# Designing a minibinder for a DUF2829 domain-containing protein

The surface this binder covers on its target, a DUF2829 domain-containing protein, is a patch of loops and short strands bearing aromatic, aliphatic and charged side chains. The binder is a 91-residue helical protein that meets it mainly with helices 1 and 3. All structures and binding effects here are model predictions, and experiments might show otherwise.

Target sequence: MNIRDAVREAERVGAKGIEREPYGLFIKPTNTTDCCIICTPWKKVPRWEPNYDDLASDDWYVVPEKGSDKNV

Starting binder: NREAESLMKEVQKTLADLDKKGELNRKNLEKLFRKVKRRAKKMSRRSKKLVIRFLKNVLEVVRQSPERNQDSKDMQKLLENLIKEIEKEVQ

Folding the sequences together gives this model.
């Protein structure tokens, strides 16, 4: 799905966030001054700077609660 | 792709442990990245490409992080060099 639909679906189901295909960056969308947050096991980076491809891509998917089948 | 996945998990765990201890420094990163290079060298072409994609994501995390200290600069340089070295092995 595109990033718009992924963000809306994540909010609808209460998911942790979104990512592009396995091994992509995990993004937690927020409506706070942190904006969208890059989350990894070792660092969280607020105010993610997406590139054109991130915005135009259709390979986004919703990531359920921590401990799901997310590839790490 | 289990071989690439295994390496990615190990790298993320090691980075997390080092960060927690305040030991994300050049010396420890050099040790980790030598291990990554050695293991990636033995992987299939497809697995090497996945490891490269993963390392580029790690580089992006560091690049977008607010830290501007020497350890952050060293990490970015070491990642750039590691990615280039593995890219040579794909050719």
């Amino acid at each position: 799905m595109n990033i718009r639909d992924a963000v809306r679906e994540a909010e609808r189901v209460g998911a942790k966030g979104i990512e592009r295909e396995p091994y992509g960056l995990f993004i937690k969308p927020t409506n706070t001054t942190d904006c969208c947050i890059i989350c990894t096991p070792w660092k969280k980076v607020p105010r993610w700077e997406p590139n054109y491809d991130d915005l135009a891509s259709d390979d986004w998917y919703v990531v359920p609660e921590k401990g799901s089948d997310k590839n790490v | 792709n289990r071989e690439a996945e295994s390496l990615m998990k190990e790298v993320q765990k090691t980075l997390a442990d080092l960060d927690k201890k305040g030991e994300l420094n050049r010396k420890n990163l050099e040790k980790l990245f030598r291990k990554v290079k050695r293991r990636a060298k033995k992987m299939s072409r497809r697995s090497k490409k996945l490891v490269i994609r993963f390392l580029k994501n790690v580089l992006e995390v560091v690049r977008q992080s607010p830290e501007r200290n020497q350890d952050s600069k060293d990490m970015q340089k070491l990642l750039e060099n590691l990615i280039k070295e593995i890219e040579k092995e794909v050719q």

Every substitution is in the binder. Each design is built on and compared with the baseline, the best sequence so far.

## E60→W + Q64→L

Q: What do two hydrophobic substitutions in helix 3 do?

A: They are predicted to be strongly deleterious, leaving no reliable binding pose. Binder E60 only grazes target L25, while Q64 packs against target I38 and E49 and hydrogen-bonds to the E49 backbone. Leucine's side chain cannot make that bond, though the bulky tryptophan may also contribute.

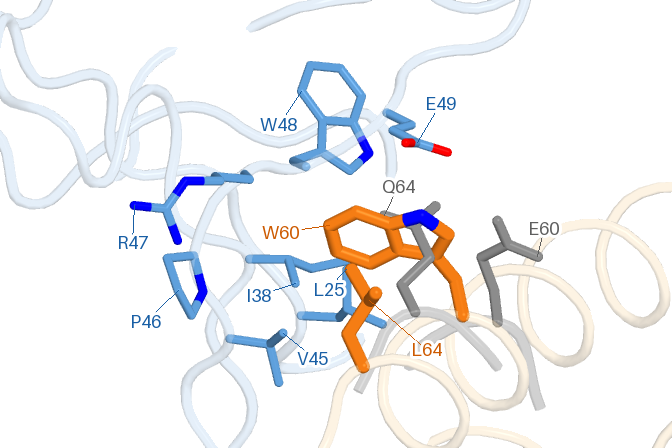
E60→W + Q64→L near target L25, I38 and E49, with old side chains gray, new ones orange and target residues blue. Dashes in these pictures mark polar contacts in a single prediction; some don't hold up in repeat predictions, and the text doesn't count them.

## N57→G

Q: What if this helix 3 side chain is removed?

A: The predicted effect is deleterious. Asparagine hydrogen-bonds to the backbone of target Y23 and rests on L25, whereas glycine scarcely reaches L25. Glycine may also destabilize the helix.

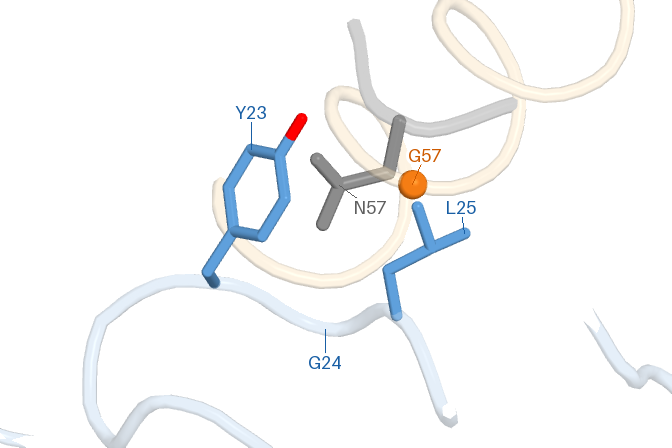
N57→G beside target Y23, G24 and L25.

## N1→R + R53→K

Q: How do new basic residues at the N-terminus and in helix 3 fare?

A: The pair is predicted to be deleterious. Binder position 1 trades a faint contact with target Y23 for one with E21. Binder R53 brushes target E21 and P22; lysine packs on P22 but approaches target R20, suggesting charge repulsion.

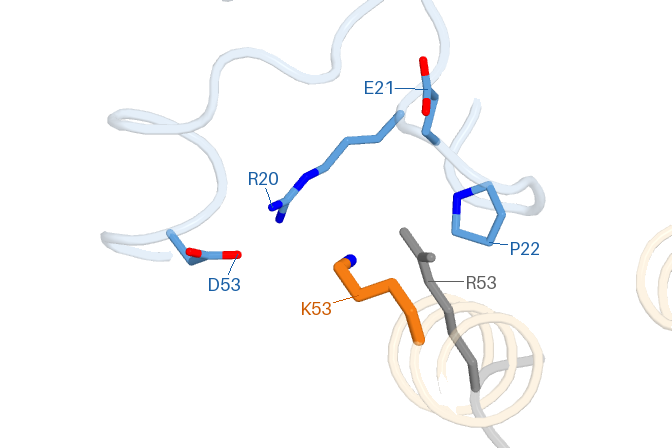
R53→K with target R20, E21 and P22.

## N57→G + S65→L

Q: What happens when glycine comes with a leucine in the loop after helix 3?

A: This is predicted to be deleterious. Leucine lies against target K43, as serine does. Glycine again forfeits the hydrogen bond, and binder M8 and L50 lose contact with target Y23. A new salt bridge from binder D19 to target K43 apparently cannot compensate.

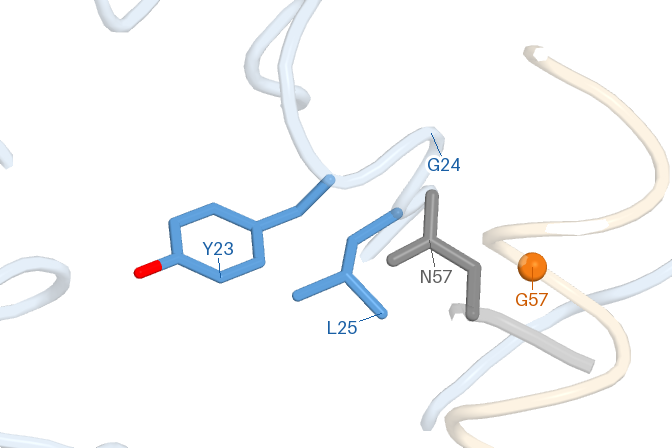
N57→G against target Y23, G24 and L25.

## N57→R + R63→K

Q: How does helix 3 respond to these basic substitutions?

A: The predicted result is neutral. Arginine at 57 loses the bond to target Y23 but stays against L25. Its salt bridge to target D54 may offset its closeness to target R20. Binder position 63 has no lasting target contact either way.

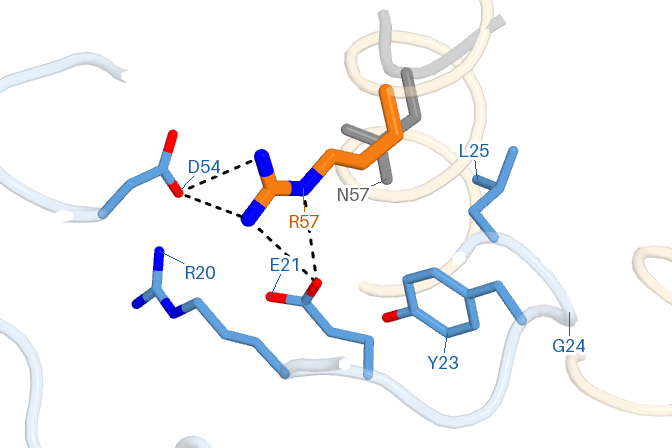
N57→R among target R20, Y23, L25 and D54.

## K9→R

Q: Does it matter which basic residue sits here in helix 1?

A: The swap is predicted to be neutral. Lysine merely skims target V72 and arginine finds no steady partner, so little seems at stake.

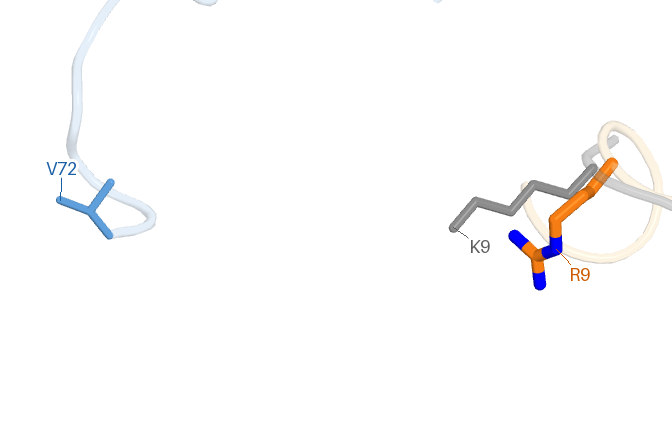
K9→R near target V72.

## Q64→H

Q: What does a polar ring do at this helix 3 position?

A: It is predicted to be deleterious. Histidine keeps glutamine's packing and its bond to the target E49 backbone, and also touches target V45 and W48. The contacts do not explain the decline; the rigid ring may simply fit less well.

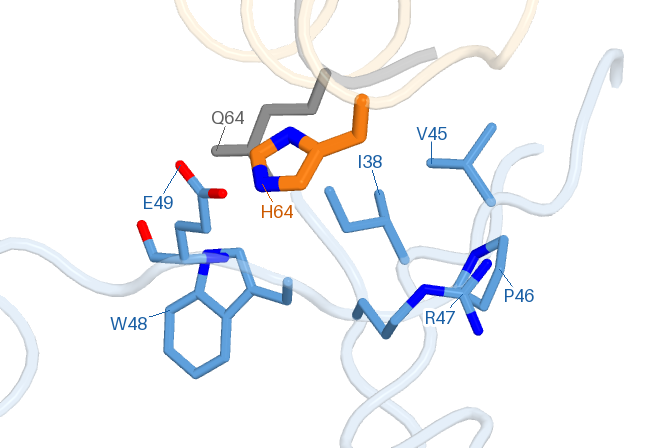
Q64→H with target I38, V45, W48 and E49.

## Q12→E + Q64→V

Q: What follows from an acid in helix 1 and a valine in helix 3?

A: The prediction is strongly deleterious, with no dependable pose. Glutamate puts a charge where binder Q12 meets target P41, and valine's side chain cannot hydrogen-bond to target E49. Either could be responsible.

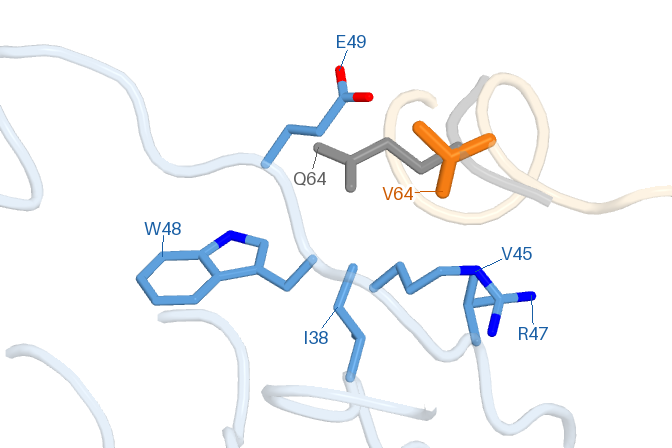
Q64→V near target I38, V45 and E49.

## N57→M + S65→W

Q: What about larger hydrophobic residues in helix 3 and the following loop?

A: Together they are predicted to be neutral. Methionine exchanges the bond to target Y23 for packing across G24, L25 and T40. Tryptophan keeps the contact with target K43 and adds W42, but binder L24, V62 and M75 lose that ring. Gains and losses may cancel.

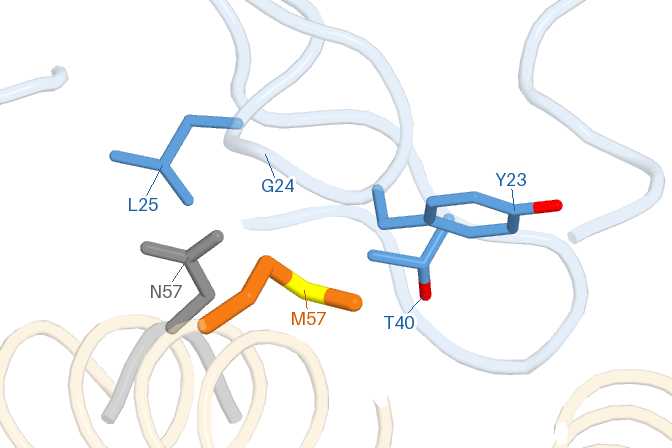
N57→M beside target G24, L25 and T40.

## Q64→N + S65→E

Q: How does a shorter amide ending helix 3, followed by an acid, perform?

A: It is predicted to be strongly deleterious, and no credible pose emerges. Asparagine may be too short to reach the target E49 backbone as glutamine does. Glutamate might be expected to suit target K43, which serine touches, but its own effect cannot be separated.

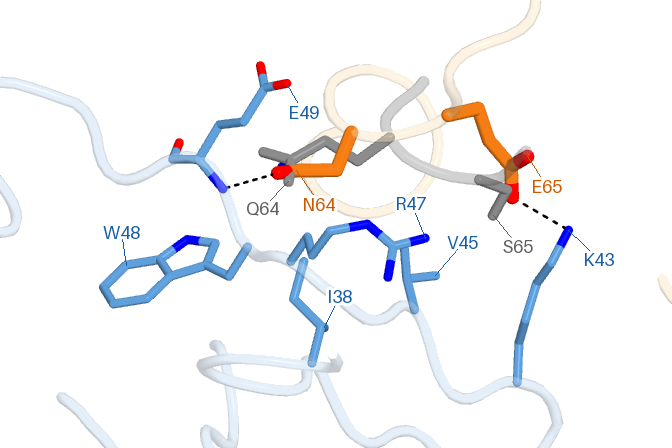
Q64→N + S65→E with target I38, K43 and E49.

## E5→L

Q: What if this acid early in helix 1 becomes hydrophobic?

A: The change is predicted to be neutral. Both side chains lean on target Y23, suggesting that the charge is dispensable.

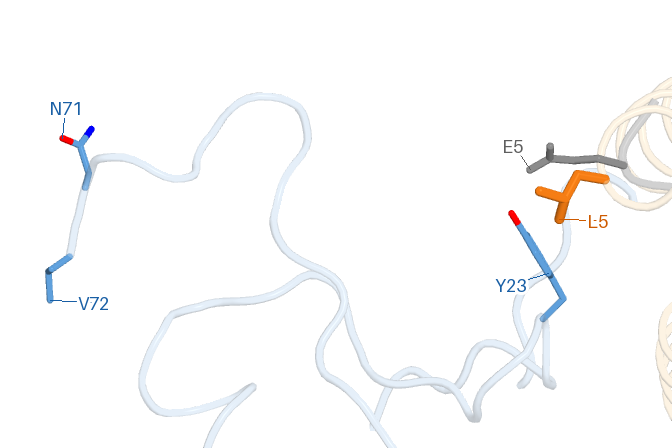
E5→L next to target Y23.

## A16→L + V61→L

Q: What comes of enlarging one residue each in helices 1 and 3?

A: The predicted outcome is strongly deleterious, without a trustworthy pose. Binder A16 and V61 both press on target W42, and V61 also meets K43. One or both leucines probably crowd the tryptophan.

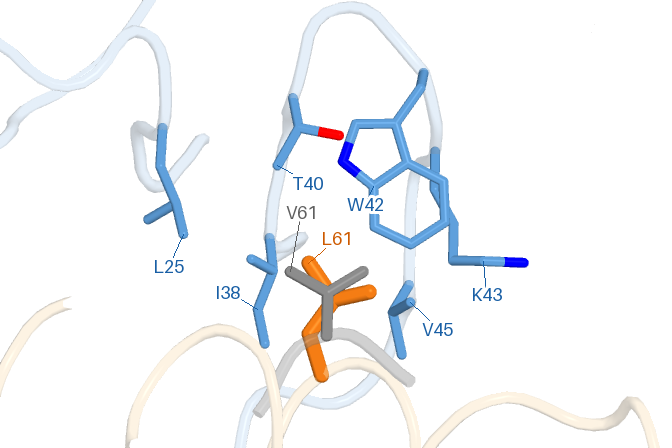
V61→L among target T40, W42 and K43.

## Q64→F

Q: How does a nonpolar ring in helix 3 compare with glutamine?

A: It is predicted to be strongly deleterious, enough alone to leave the pose unresolved. Phenylalanine adds bulk beside target I38 and cannot hydrogen-bond to E49. Given the histidine result, both shape and bonding probably matter.

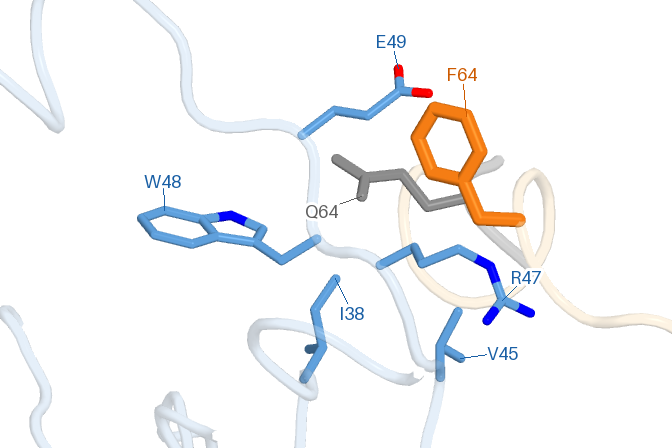
Q64→F near target I38, W48 and E49.

## Q12→N

Q: What does shortening this helix 1 amide do?

A: It is predicted to be beneficial, and N12 enters the baseline. Both residues pack against target P41, so the contacts offer no clear reason for the gain.

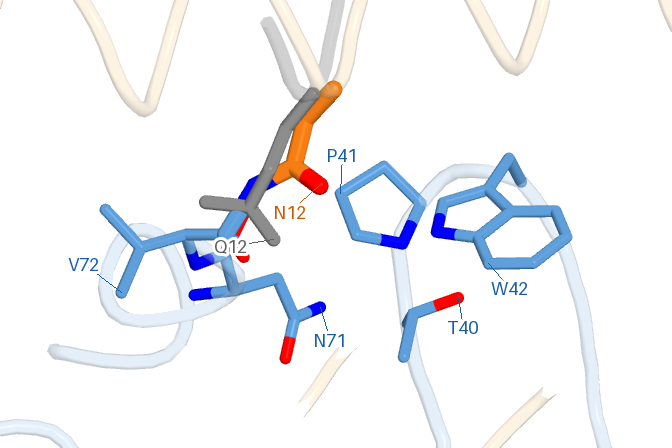
Q12→N with target T40, P41 and W42.

## L24→M + N69→D

Q: What is the effect of two substitutions in the binder's loops?

A: They are predicted to be beneficial, and both are kept. Methionine touches target W42 more lightly than leucine, and binder position 69 has no steady target contact before or after. Binder S65 also leaves target K43, so the contacts leave the improvement unexplained.

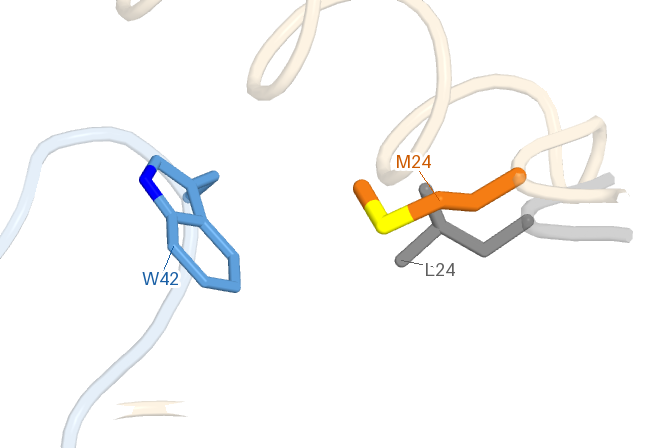
L24→M beside target W42.

## E60→L

Q: What if this helix 3 glutamate becomes leucine?

A: The substitution is predicted to be deleterious. In the current baseline glutamate packs on target L25, as leucine also does. However, binder Q64 loses contact with target I38, hinting that leucine disturbs this sensitive neighbor.

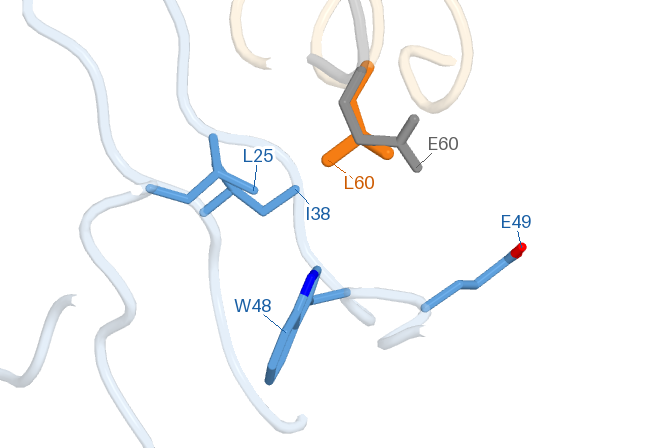
E60→L with target L25, I38 and E49.

## N57→G

Q: How does glycine in helix 3 behave in the updated baseline?

A: Again it is predicted to be deleterious. The bond to the target Y23 backbone and most contact with L25 disappear, and binder E5 and L50 lose interactions with Y23. Since designs with arginine or methionine were neutral without that bond, having a side chain seems to matter more.

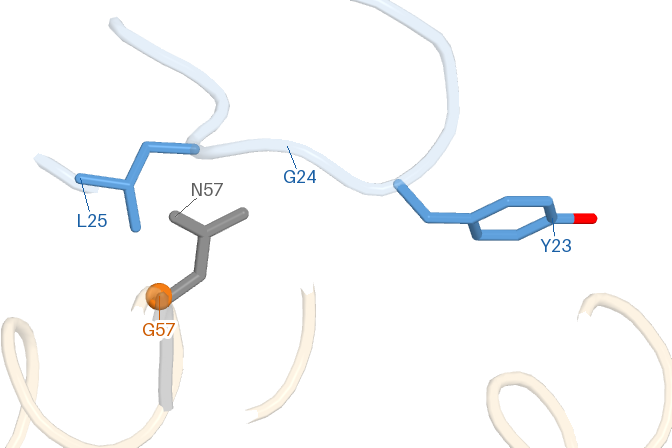
N57→G alongside target Y23, G24 and L25.

## D19→Q + V58→I

Q: What do slightly longer side chains in helices 1 and 3 bring?

A: They are predicted to be beneficial, and both join the baseline. Glutamine packs on target W42, which aspartate only grazes, and isoleucine keeps valine's contact with that ring. Fuller coverage of the tryptophan may help, though neither substitution is tested alone. Binder R53 also shifts from target P22 to a salt bridge with E21.

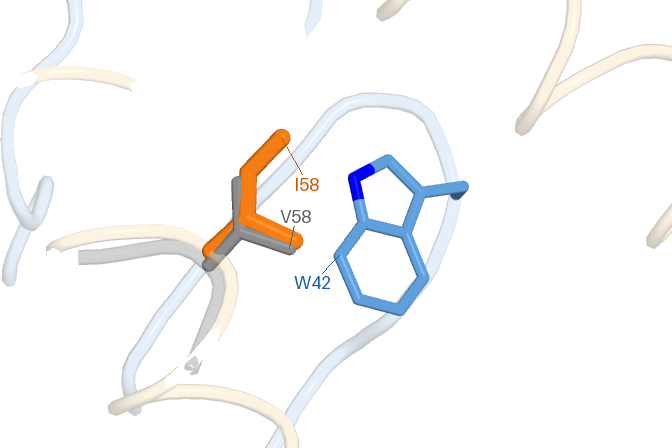
V58→I against target W42.

## The resulting binder

The best design carries Q12→N + D19→Q + L24→M + V58→I + N69→D. It is predicted to be far better than the start, with a confidently modelled interface.

Final binder: NREAESLMKEVNKTLADLQKKGEMNRKNLEKLFRKVKRRAKKMSRRSKKLVIRFLKNILEVVRQSPERDQDSKDMQKLLENLIKEIEKEVQ

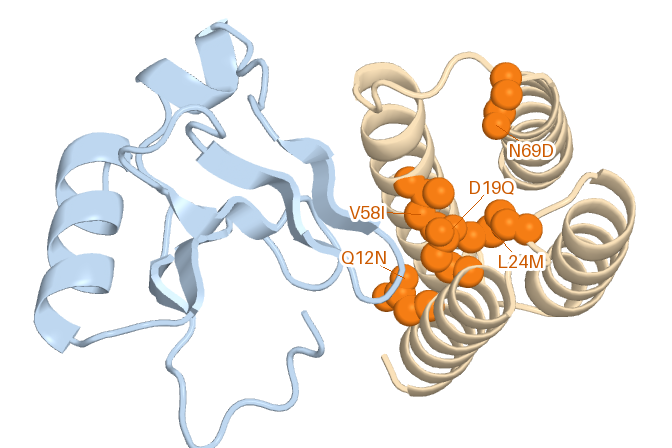
The final complex, with the target pale blue, the binder pale orange and side chains that differ from the start as orange spheres.

## What this target wants

The predictions favor surrounding target W42 with closely fitted, mostly nonpolar side chains: binder L15, A16, Q19, M24, I58, V61 and M75. Next to these, the short amide of binder N12 suits target P41.

Target Y23 is covered by binder E5, M8, K9 and F54, with leucine tolerated at 5. Binder position 57 appears to need a side chain, though not necessarily a polar one; in the final model its asparagine packs on target G24. Binder R53 and E67 form modelled salt bridges with target E21 and K43.

Binder position 64 looks the most demanding. Glutamine, packing on target I38 and bonding to the E49 backbone, is favored over every alternative tried. The predictions argue against replacing it, against glycine at 57 or leucine at 60, and against enlarging 16 and 61 together.